Mutating an antibody Fv against a bacterial RNA-binding protein

The target is a bacterial RNA-binding protein, or possibly one domain of it: MQSGIRQQDAPLLQVWELWEKAVGEIIAENARPAAFKGKILLVHVNSSPWLHQLSFLKKDILARINRELGQDLVEEIKFKIGSI

The starting heavy and light chains, each numbered sequentially, are: VH: EVQLVESGPALVKPTQTLTLTCSFSGFSLGDSVTSDSWIRQPPGKALEWLALILDDDGDEYITYSSSLKTRLTISKDTSKSQVVLTMTNMDPVDTATYYCARATDSGSSSPGASDLWGRGTLVTVSS VL: QPVLTQPPSASGTPGQRVTISCSGSSSNIGASDASWYQQVPGTAPKLLIYGDDKRPSGVPDRFSGSKSATSASLAISGLQSEDEADYYCAAPDLILANVSVFGGGTKLTVL

This is the structural model for those sequences.
């Protein structure tokens, strides 16, 4: 039950649970949060075309994730080709 | 208004290396993410994407057409407002009009759907 | 062979509605956004549709795009003589790892 978890206790878990809602099903099939260090969210992407497209959407994705989180927890997103 | 102009040789001999330059003029995009592409079109045939260089605040990401990857190099010089394509080992089948194109994240386009194109430059590869 | 399949030609009379199809696969149109370009012979392509169904500023609303599964469609309503051109669909391809793959083009003739 996530309702008992404070935001500072498990921020990556919160992002994971809200990811598809924030970015939509198509992006979620091709990109997934992998780590959260400080306020930098690392997102793995499964192909170069998606890495380029998500770089264009970076500001929108950041805004959507923070809106779902209810606060500005993420300040920066980094994309990297990797396992989803 | 941003404009793109392709420049390079109109005639290239087989086996030579082609170098094309895309020059940008107009306003700076500031902190926008930019995507600069090269696309070619053989006479009477379909468009073919060649290469893309994406620039996100100095972080560059490059992707090449899988079929031409070993022959292509793309680079960007922001101080000169130029993007350069190099294509090695030219062959008569490479005869085409070559276009550069740009998309930005401040626009409504995507890296693969550029709304700003140069007029193109015809490159003929002949002995 | 172009990765995306389009009919080689289409035609209509002024005022009619025409559609141009673009058939792809799960690795391109089925996985990402389709776009459409208009090319008047001797000129650079012009972006008409991006994001499956969105128009850039300056493109008339009589141009519309749609997508279903692995196919995309461009519709032109109220056909005009200046619409006579070549039309190309495009999409990323995740298997080829190409940012853009194109259709073979459709030559639209306005009768």
């Amino acid at each position: 039950m996530q309702s008992g978890i404070r935001q500072q206790d498990a921020p990556l878990l919160q992002v994971w649970e809200l990811w598809e809602k924030a970015v939509g099903e198509i992006i979620a099939e091709n990109a997934r949060p992998a780590a959260f260090k400080g306020k930098i969210l690392l997102v793995h992407v499964n192909s170069s075309p998606w890495l380029h497209q998500l770089s264009f959407l970076k500001k929108d994705i950041l805004a959507r994730i923070n809106r779902e989180l209810g606060q500005d927890l993420v300040e920066e997103i980094k994309f990297k080709i990797g396992s989803i | 208004e941003v404009q793109l102009v392709e420049s390079g040789p109109a005639l290239v001999k087989p086996t030579q290396t082609l170098t094309l330059t895309c020059s940008f003029s107009g306003f700076s995009l500031g902190d926008s993410v930019t995507s600069d592409s090269w696309i070619r079109q053989p006479p009477g045939k379909a468009l073919e994407w060649l290469a893309l260089i994406l620039d996100d605040d100095g972080d560059e990401y490059i992707t090449y057409s899988s079929s031409l990857k070993t022959r292509l190099t793309i680079s960007k010089d922001t101080s000169k407002s130029q993007v350069v394509l190099t294509m090695t080992n030219m062959d008569p089948v490479d005869t085409a009009t070559y276009y550069c194109a740009r998309a930005t994240d401040s626009g409504s386009s995507s890296p693969g759907a550029s709304d700003l194109w140069g007029r193109g430059t015809l490159v003929t590869v002949s002995s | 062979q172009p990765v995306l399949t389009q009919p080689p030609s289409a035609s209509g009379t002024p005022g009619q509605r025409v559609t141009i199809s673009c058939s792809g696969s799960s690795s391109n149109i089925g996985a990402s956004d389709a776009s459409w370009y208009q090319q008047v012979p001797g000129t650079a392509p012009k972006l008409l549709i991006y994001g499956d169904d969105k128009r850039p500023s300056g493109v008339p609303d009589r141009f519309s795009g749609s997508k279903s599964a692995t196919s995309a469609s461009l519709a032109i309503s109220g056909l005009q003589s200046e619409d006579e051109a070549d039309y190309y669909c495009a999409a990323p391809d995740l298997i080829l790892a190409n940012v853009s793959v194109f259709g073979g083009g459709t030559k639209l003739t306005v009768l």

All structures and binding effects here are model predictions, and experiments might show something different.

How does predicted affinity change with heavy Asp105Phe and light Asn98Tyr? It falls relative to the starting design, our first baseline. Heavy Asp105 in CDR-H3 rests against target Phe56, while light Asn98 in CDR-L3 only grazes target Pro49. An aromatic ring might seem a natural partner for Phe56, but the variant cannot be placed reliably on the target, so the cause is unclear.

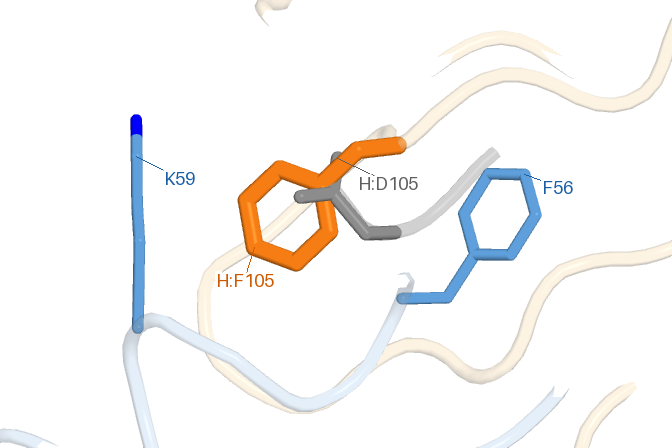
Heavy Asp105Phe with target Phe56 and Lys59, showing the old side chain in gray, the new one in orange and target residues in blue. The close-ups each come from a single predicted structure, whose polar contacts are dashed; the description keeps to bonds found in a majority of the models.

Is heavy Ala103Gln/Thr104Pro/Pro111Ile predicted to strengthen or weaken binding? It is predicted to weaken it greatly. In the baseline, Ala103 lies against target Phe56, Thr104 brushes it, and Pro111 fits against target His52, Gln53 and Phe56. No dependable pose emerges. Adding one proline and removing another may reshape CDR-H3, since proline restricts the backbone.

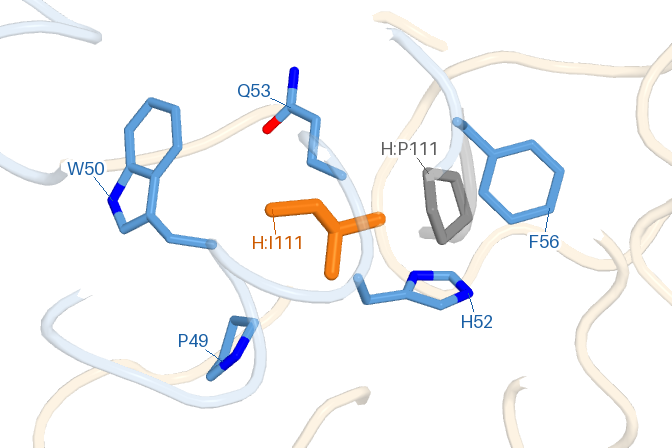
Heavy Pro111Ile with target Pro49, Trp50, His52, Gln53 and Phe56.

Does heavy Leu54Phe/Asp59Tyr with light Asp93Gly reduce affinity? Yes, predicted affinity drops sharply. In CDR-H2, heavy Leu54 sits against target His52, Ser55 and Phe56, and heavy Asp59 forms a salt bridge with target Lys78. Light Asp93 hardly reaches target Pro49. A ring at heavy 54 could crowd the target helix, but the variant's placement is too uncertain to tell.

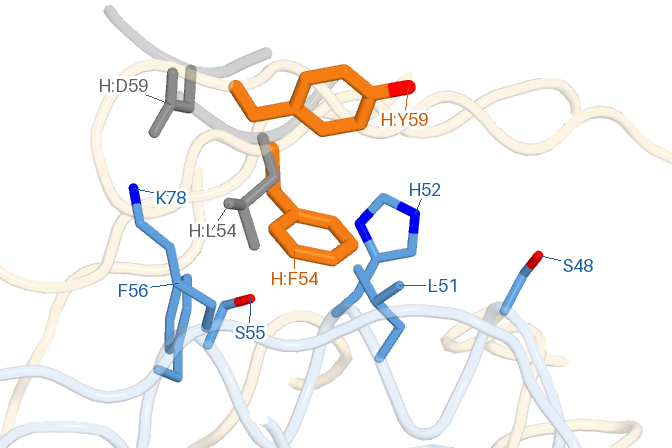
Heavy Leu54Phe/Asp59Tyr, laid onto the earlier design's pose, with target His52, Ser55, Phe56 and Lys78.

How does heavy Asp105Val/Ser109Tyr rate as a modification? It is most likely very harmful to predicted binding. Both CDR-H3 residues border target Phe56, Asp105 closely and Ser109 loosely. The model finds no convincing complex with the more hydrophobic pair, a hint that extra nonpolar surface alone does not suit this loop.

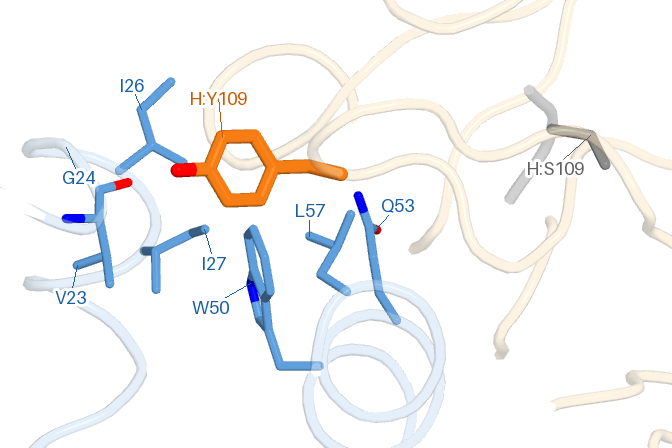
Heavy Ser109Tyr, laid onto the earlier design's pose, with target Ile26, Ile27, Trp50, Gln53 and Leu57.

What is the expected outcome of heavy Asp31Tyr/Asp59Tyr with light Asn98Ser? Binding is probably unchanged, and the baseline stays. Heavy 31 in CDR-H1 loses its faint contact with target Lys59, heavy 59 trades its salt bridge to target Lys78 for a glancing touch, and light 98 still skims target Pro49. Heavy Ser35 replaces heavy Thr63 as a hydrogen-bond partner of target His52. The salt bridge thus looks dispensable, unless other changes offset its loss.

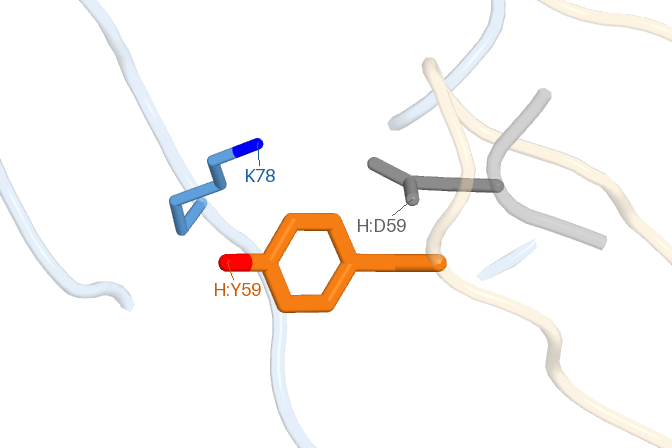
Heavy Asp59Tyr with target Lys78.

What happens to predicted affinity with heavy Asp31Ala and light Ala97Gly/Asn98Asp? It rises, and this variant becomes the baseline. Heavy 31 gives up its slight contact with target Lys59. Light Gly97 and Asp98 stay at the fringe of target Pro49, with Gly97 also brushing target Ser48. Heavy Asp59 now lies near the like-charged target Glu76, which would not ordinarily help. These contacts do not explain the gain, though glycine may let CDR-L3 settle more easily.

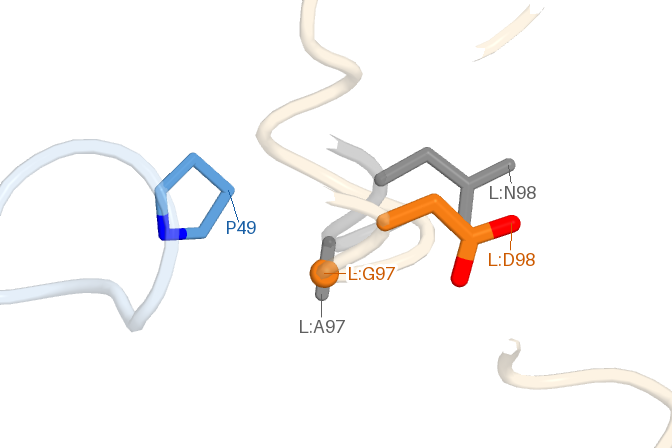
Light Ala97Gly/Asn98Asp with target Pro49.

Should heavy Asp105Phe/Ser109Arg/Pro111Val strengthen or weaken binding? It is predicted to weaken it severely. All of these CDR-H3 positions adjoin target Phe56 in the baseline, and Pro111 also meets target His52 and Gln53. The variant has no trustworthy pose. Valine is close to proline in size but lacks its ring, so lost backbone constraint is one possible cause.

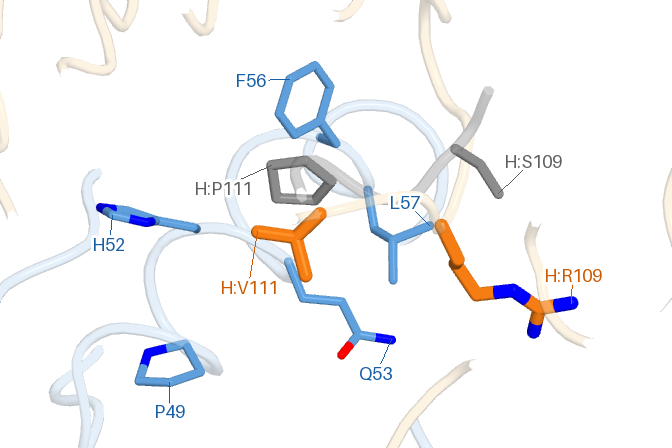
Heavy Ser109Arg/Pro111Val with target Pro49, His52, Gln53, Phe56 and Leu57.

Does heavy Tyr61Val/Asp105Phe with light Asp93Leu lower affinity? Yes, computed affinity decreases steeply. Heavy Tyr61 leans on target Leu51, which a short valine may fail to reach, and light Asp93 is marginal to target Pro49. The new contacts cannot be read with confidence. Every replacement of heavy Asp105 so far has come with an unsettled pose, though always alongside other mutations.

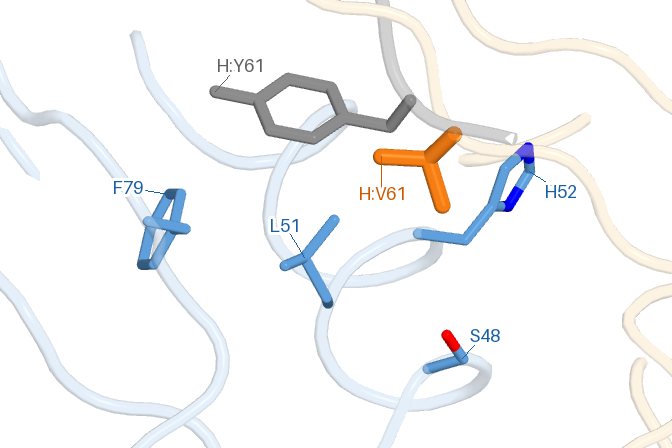
Heavy Tyr61Val with target Ser48, Leu51, His52 and Phe79.

How should we rate heavy Leu54Tyr/Thr104Gln with light Val99Leu? The prediction is that it is very harmful. Each side chain grows: heavy 54 against target His52, Ser55 and Phe56, heavy 104 at the edge of Phe56, and light 99 against His52. No reliable pose results. As with phenylalanine earlier, an aromatic residue at heavy 54 may be too bulky.

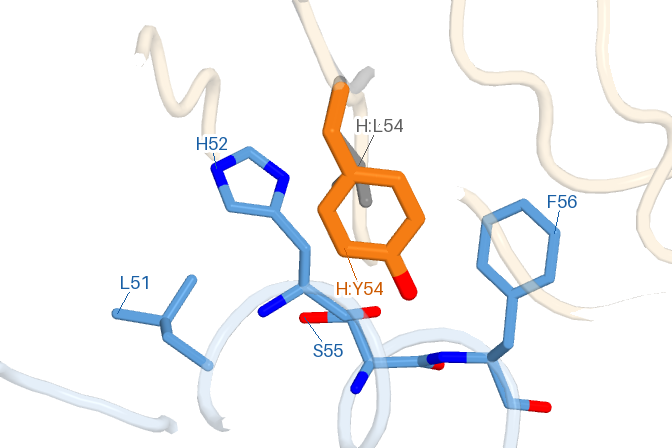
Heavy Leu54Tyr, laid onto the earlier design's pose, with target Leu51, His52, Ser55 and Phe56.

What outcome is expected from heavy Leu54Thr and light Asp33Phe? Binding probably improves, and both mutations join the baseline. Heavy Thr54 gives up leucine's contacts with target Ser55 and Phe56, but stays against target His52 and adds a hydrogen bond to it. In CDR-L1, Asp33 only grazed target Gln53, whereas Phe33 rests on target Trp50. A hydroxyl suits histidine's polar ring and a phenyl suits tryptophan's broad face, so either or both could account for the gain.

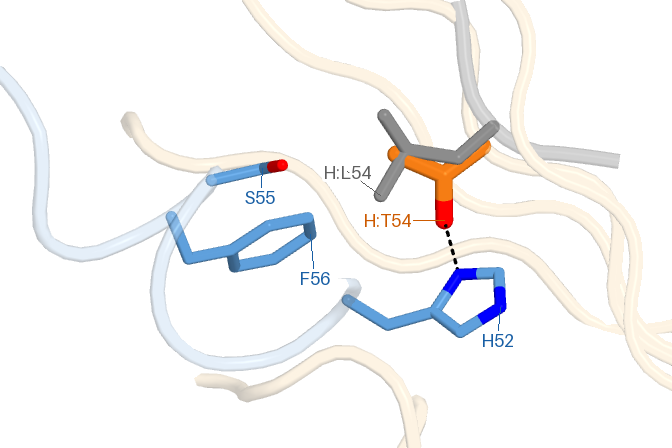
Heavy Leu54Thr with target His52, Ser55 and Phe56.

How does predicted affinity respond to heavy Thr54Ile/Gly107Leu with light Ala31Gly? It falls a long way. Heavy Ile54 still touches target His52 but has no hydroxyl to bond with it. Heavy 107 makes no lasting target contact either way, and light 31 keeps skimming target Ile26, Asn30 and Trp50. Elsewhere, heavy Asp105 leaves target Phe56 for a salt bridge with target Lys59, which loses its hydrogen bond from heavy Ser32. Heavy Ser35 again takes over from Thr63 at His52. The loss may reflect this wider rearrangement as well as the missing hydroxyl.

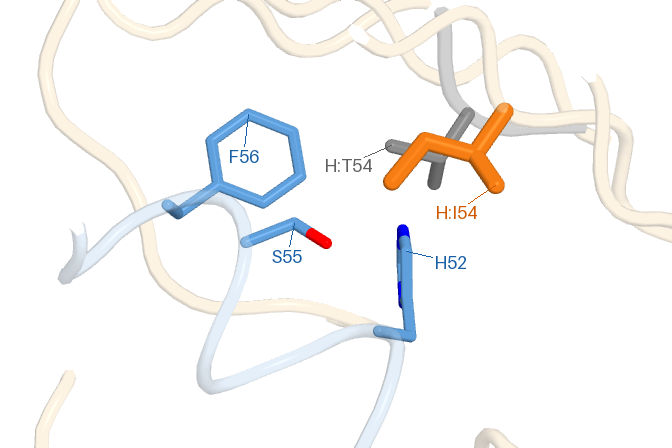
Heavy Thr54Ile with target His52, Ser55 and Phe56.

Is heavy Ser32Glu/Thr54Ile predicted to tighten or loosen binding? It is predicted to loosen it greatly. Glutamate might be expected to pair with target Lys59, yet it makes only slight contact where serine made a hydrogen bond. Ile54 again cannot bond to target His52. Heavy Ser109 moves onto target Phe56, but heavy Asp105, heavy Pro111 and light Phe33 lose their packing with target Phe56, His52 and Trp50, respectively. The small hydroxyl residues may help seat the whole interface.

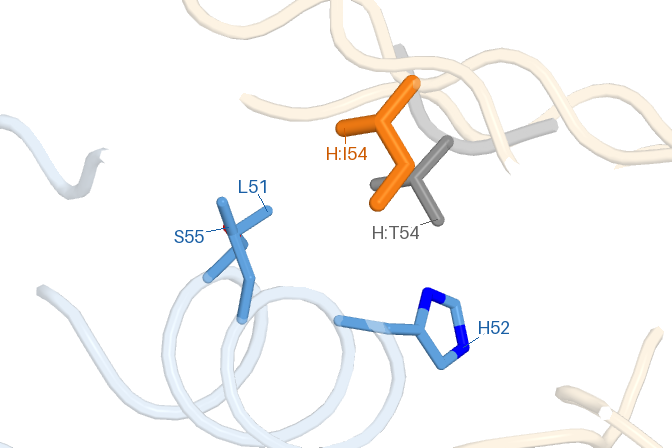
Heavy Thr54Ile with target Leu51, His52 and Ser55.

Does heavy Gly107Leu/Ala113Leu cost affinity? Yes, modelled affinity decreases. Neither CDR-H3 position holds a steady target contact before or after, so the effect is presumably indirect. As in the earlier Gly107Leu variant, heavy Asp105 swaps target Phe56 for a salt bridge with target Lys59. Heavy Asp56 also gains a hydrogen bond to target Ser55. These polar gains apparently fail to make up for a disturbed loop.

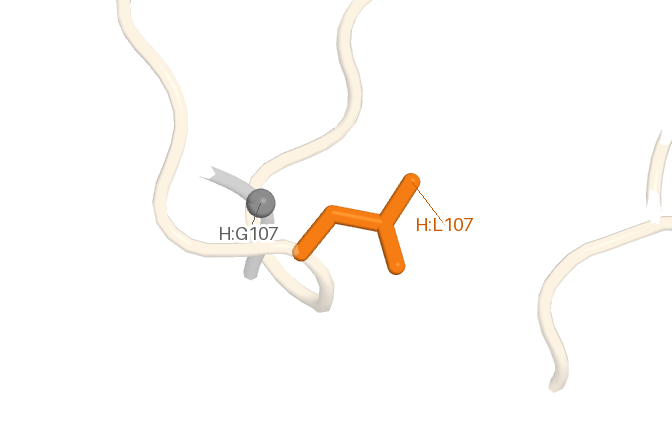
Heavy Gly107Leu, with no target residue close enough to be drawn.

How does heavy Tyr61Phe/Ser109Ile/Pro111Phe rate? It is most likely very damaging to predicted binding. Phe61 keeps target Leu51 and adds target His52, while Ile109 loses serine's faint contact with target Phe56. Phe111 meets target Leu57 in place of proline's partners His52, Gln53 and Phe56. Heavy Thr54 parts from His52, and heavy Ser32 loses its bond to target Lys59. New polar contacts form with target Gln53, Ser55 and Lys59, but seem a poor exchange for that central fit.

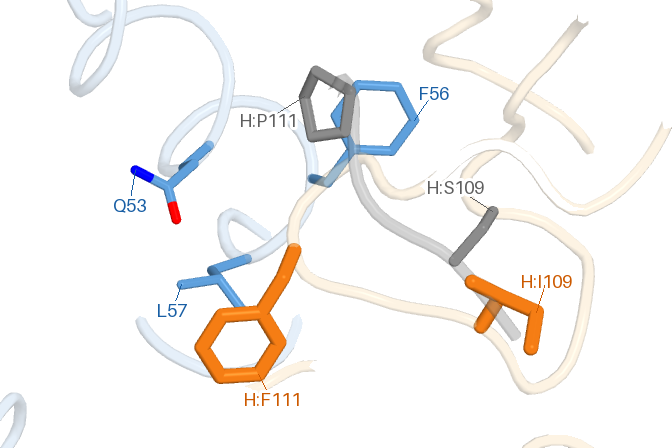
Heavy Ser109Ile/Pro111Phe, with the old binder laid onto the new pose, beside target Gln53, Phe56 and Leu57.

What should we expect from heavy Thr54Leu/Ser110Trp? Binding is probably much diminished. Leu54 recovers its contacts with target Ser55 and Phe56 at the price of the hydrogen bond to target His52. Where Ser110 in CDR-H3 brushed target Gln53 and Phe56, tryptophan presses against Gln53 and target Leu57. The bond from heavy Ser32 to target Lys59 also disappears. Added nonpolar contact does not seem to repay the lost hydrogen bonds.

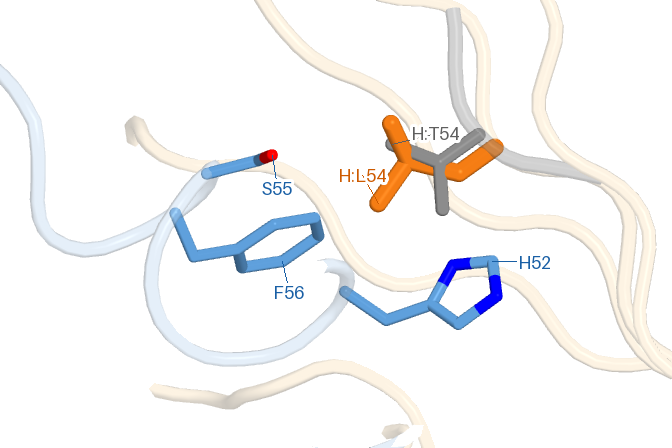
Heavy Thr54Leu with target His52, Ser55 and Phe56.

How does predicted affinity change with heavy Ser32Phe/Ala103Gly and light Gly97Arg? It falls heavily. The mutations remove the hydroxyl that bonds to target Lys59 and the methyl group that meets target Phe56, and put a long, charged side chain near target Pro49. Any of these could matter, and the model gives no pose firm enough to separate them.

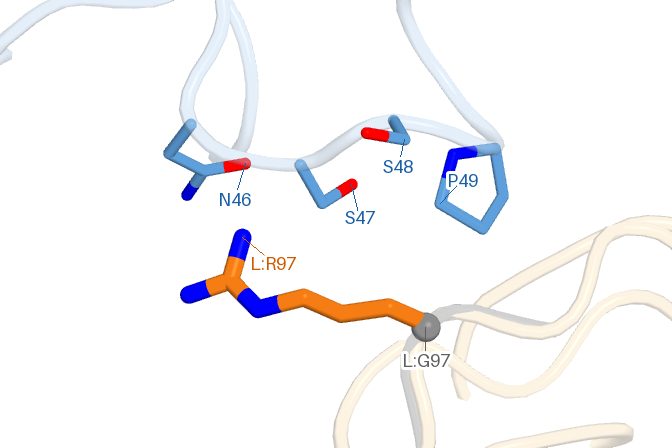
Light Gly97Arg, laid onto the earlier design's pose, with target Asn46, Ser47, Ser48 and Pro49.

Is heavy Thr54Leu with light Leu94Ile predicted to strengthen or weaken binding? It is predicted to weaken it. Heavy Leu54 again spans target His52, Ser55 and Phe56 without a hydrogen bond. Light Leu94 in CDR-L3 sits snugly on target Pro49 and Trp50, whereas isoleucine only skims them and target Asn30 and Ser47. Light Val99 moves closer to His52. Isoleucine branches nearer the backbone, which may spoil the fit, though the heavy mutation could also explain the decline.

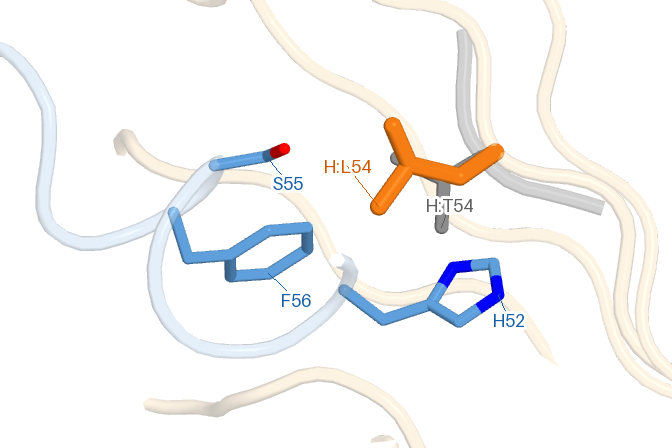
Heavy Thr54Leu with target His52, Ser55 and Phe56.

Does heavy Ser35Tyr/Pro111Phe with light Val99Leu reduce affinity? Yes, predicted affinity drops greatly, and the binder adopts a different pose. Heavy Tyr35 touches target Phe56 as serine did, but heavy Phe111 abandons target His52, Gln53 and Phe56 for target Ala63. Light 99 moves from the margins of target Pro49 and His52 onto Gln53 and Phe56. The larger side chains plausibly cannot all fit in the original arrangement.

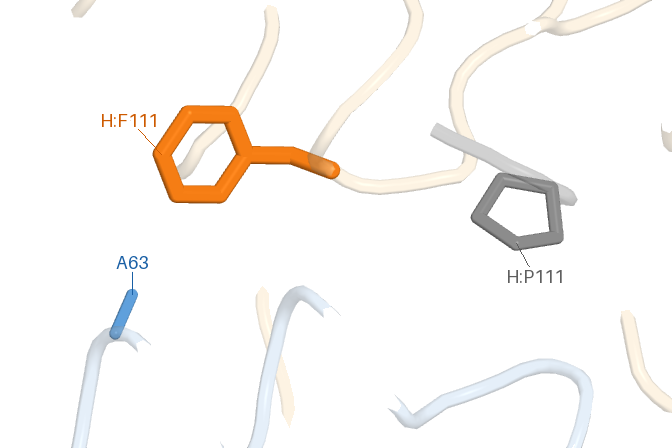
Heavy Ser35Tyr/Pro111Phe is represented by Pro111Phe alone, with the old binder laid onto the new pose, beside target Ala63.

The best design overall carries heavy Asp31Ala/Leu54Thr and light Asp33Phe/Ala97Gly/Asn98Asp. Its predicted binding is far better than that of the start, and its modelled interface is moderately confident.

Its sequences are: VH: EVQLVESGPALVKPTQTLTLTCSFSGFSLGASVTSDSWIRQPPGKALEWLALITDDDGDEYITYSSSLKTRLTISKDTSKSQVVLTMTNMDPVDTATYYCARATDSGSSSPGASDLWGRGTLVTVSS VL: QPVLTQPPSASGTPGQRVTISCSGSSSNIGASFASWYQQVPGTAPKLLIYGDDKRPSGVPDRFSGSKSATSASLAISGLQSEDEADYYCAAPDLILGDVSVFGGGTKLTVL

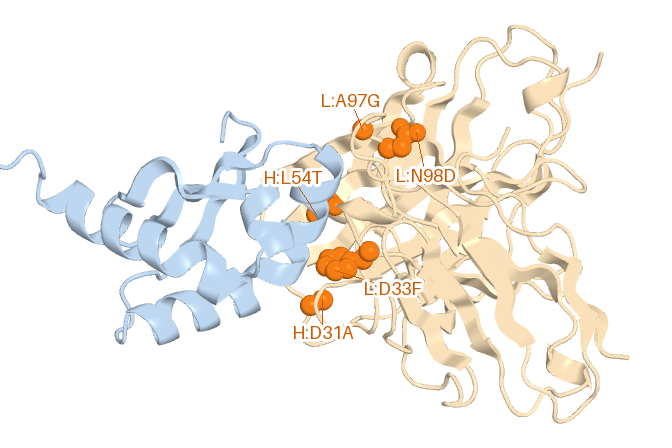
The whole final complex, with the target in pale blue, the binder in pale orange and the side chains that differ from the start as orange spheres.

What does this target want from a binder? The predictions favor a close fit along the helical stretch from target Ser48 to Lys59, although no mutation was tried alone. At target His52 they favor small hydrogen-bonding side chains, heavy Thr54 and Thr63, with heavy Leu52 alongside. Around target Phe56 they favor compact residues: heavy Val33, Ser35, Ala103, Asp105 and Pro111. Hydrophobic bulk appears welcome at target Pro49 and Trp50, where light Leu94 meets both and light Phe33 meets the tryptophan, and at target Leu51, which takes the ring of heavy Tyr61.

At the polar rim, the predictions favor heavy Ser32 bonding to target Lys59 and retain the salt bridge from heavy Asp56 to target Lys58. The one from heavy Asp59 to target Lys78 seems less important. They disfavor larger nonpolar residues at heavy 54, replacement of heavy Asp105 or Pro111, and added bulk in CDR-H3, even at positions that make no steady contact with the target.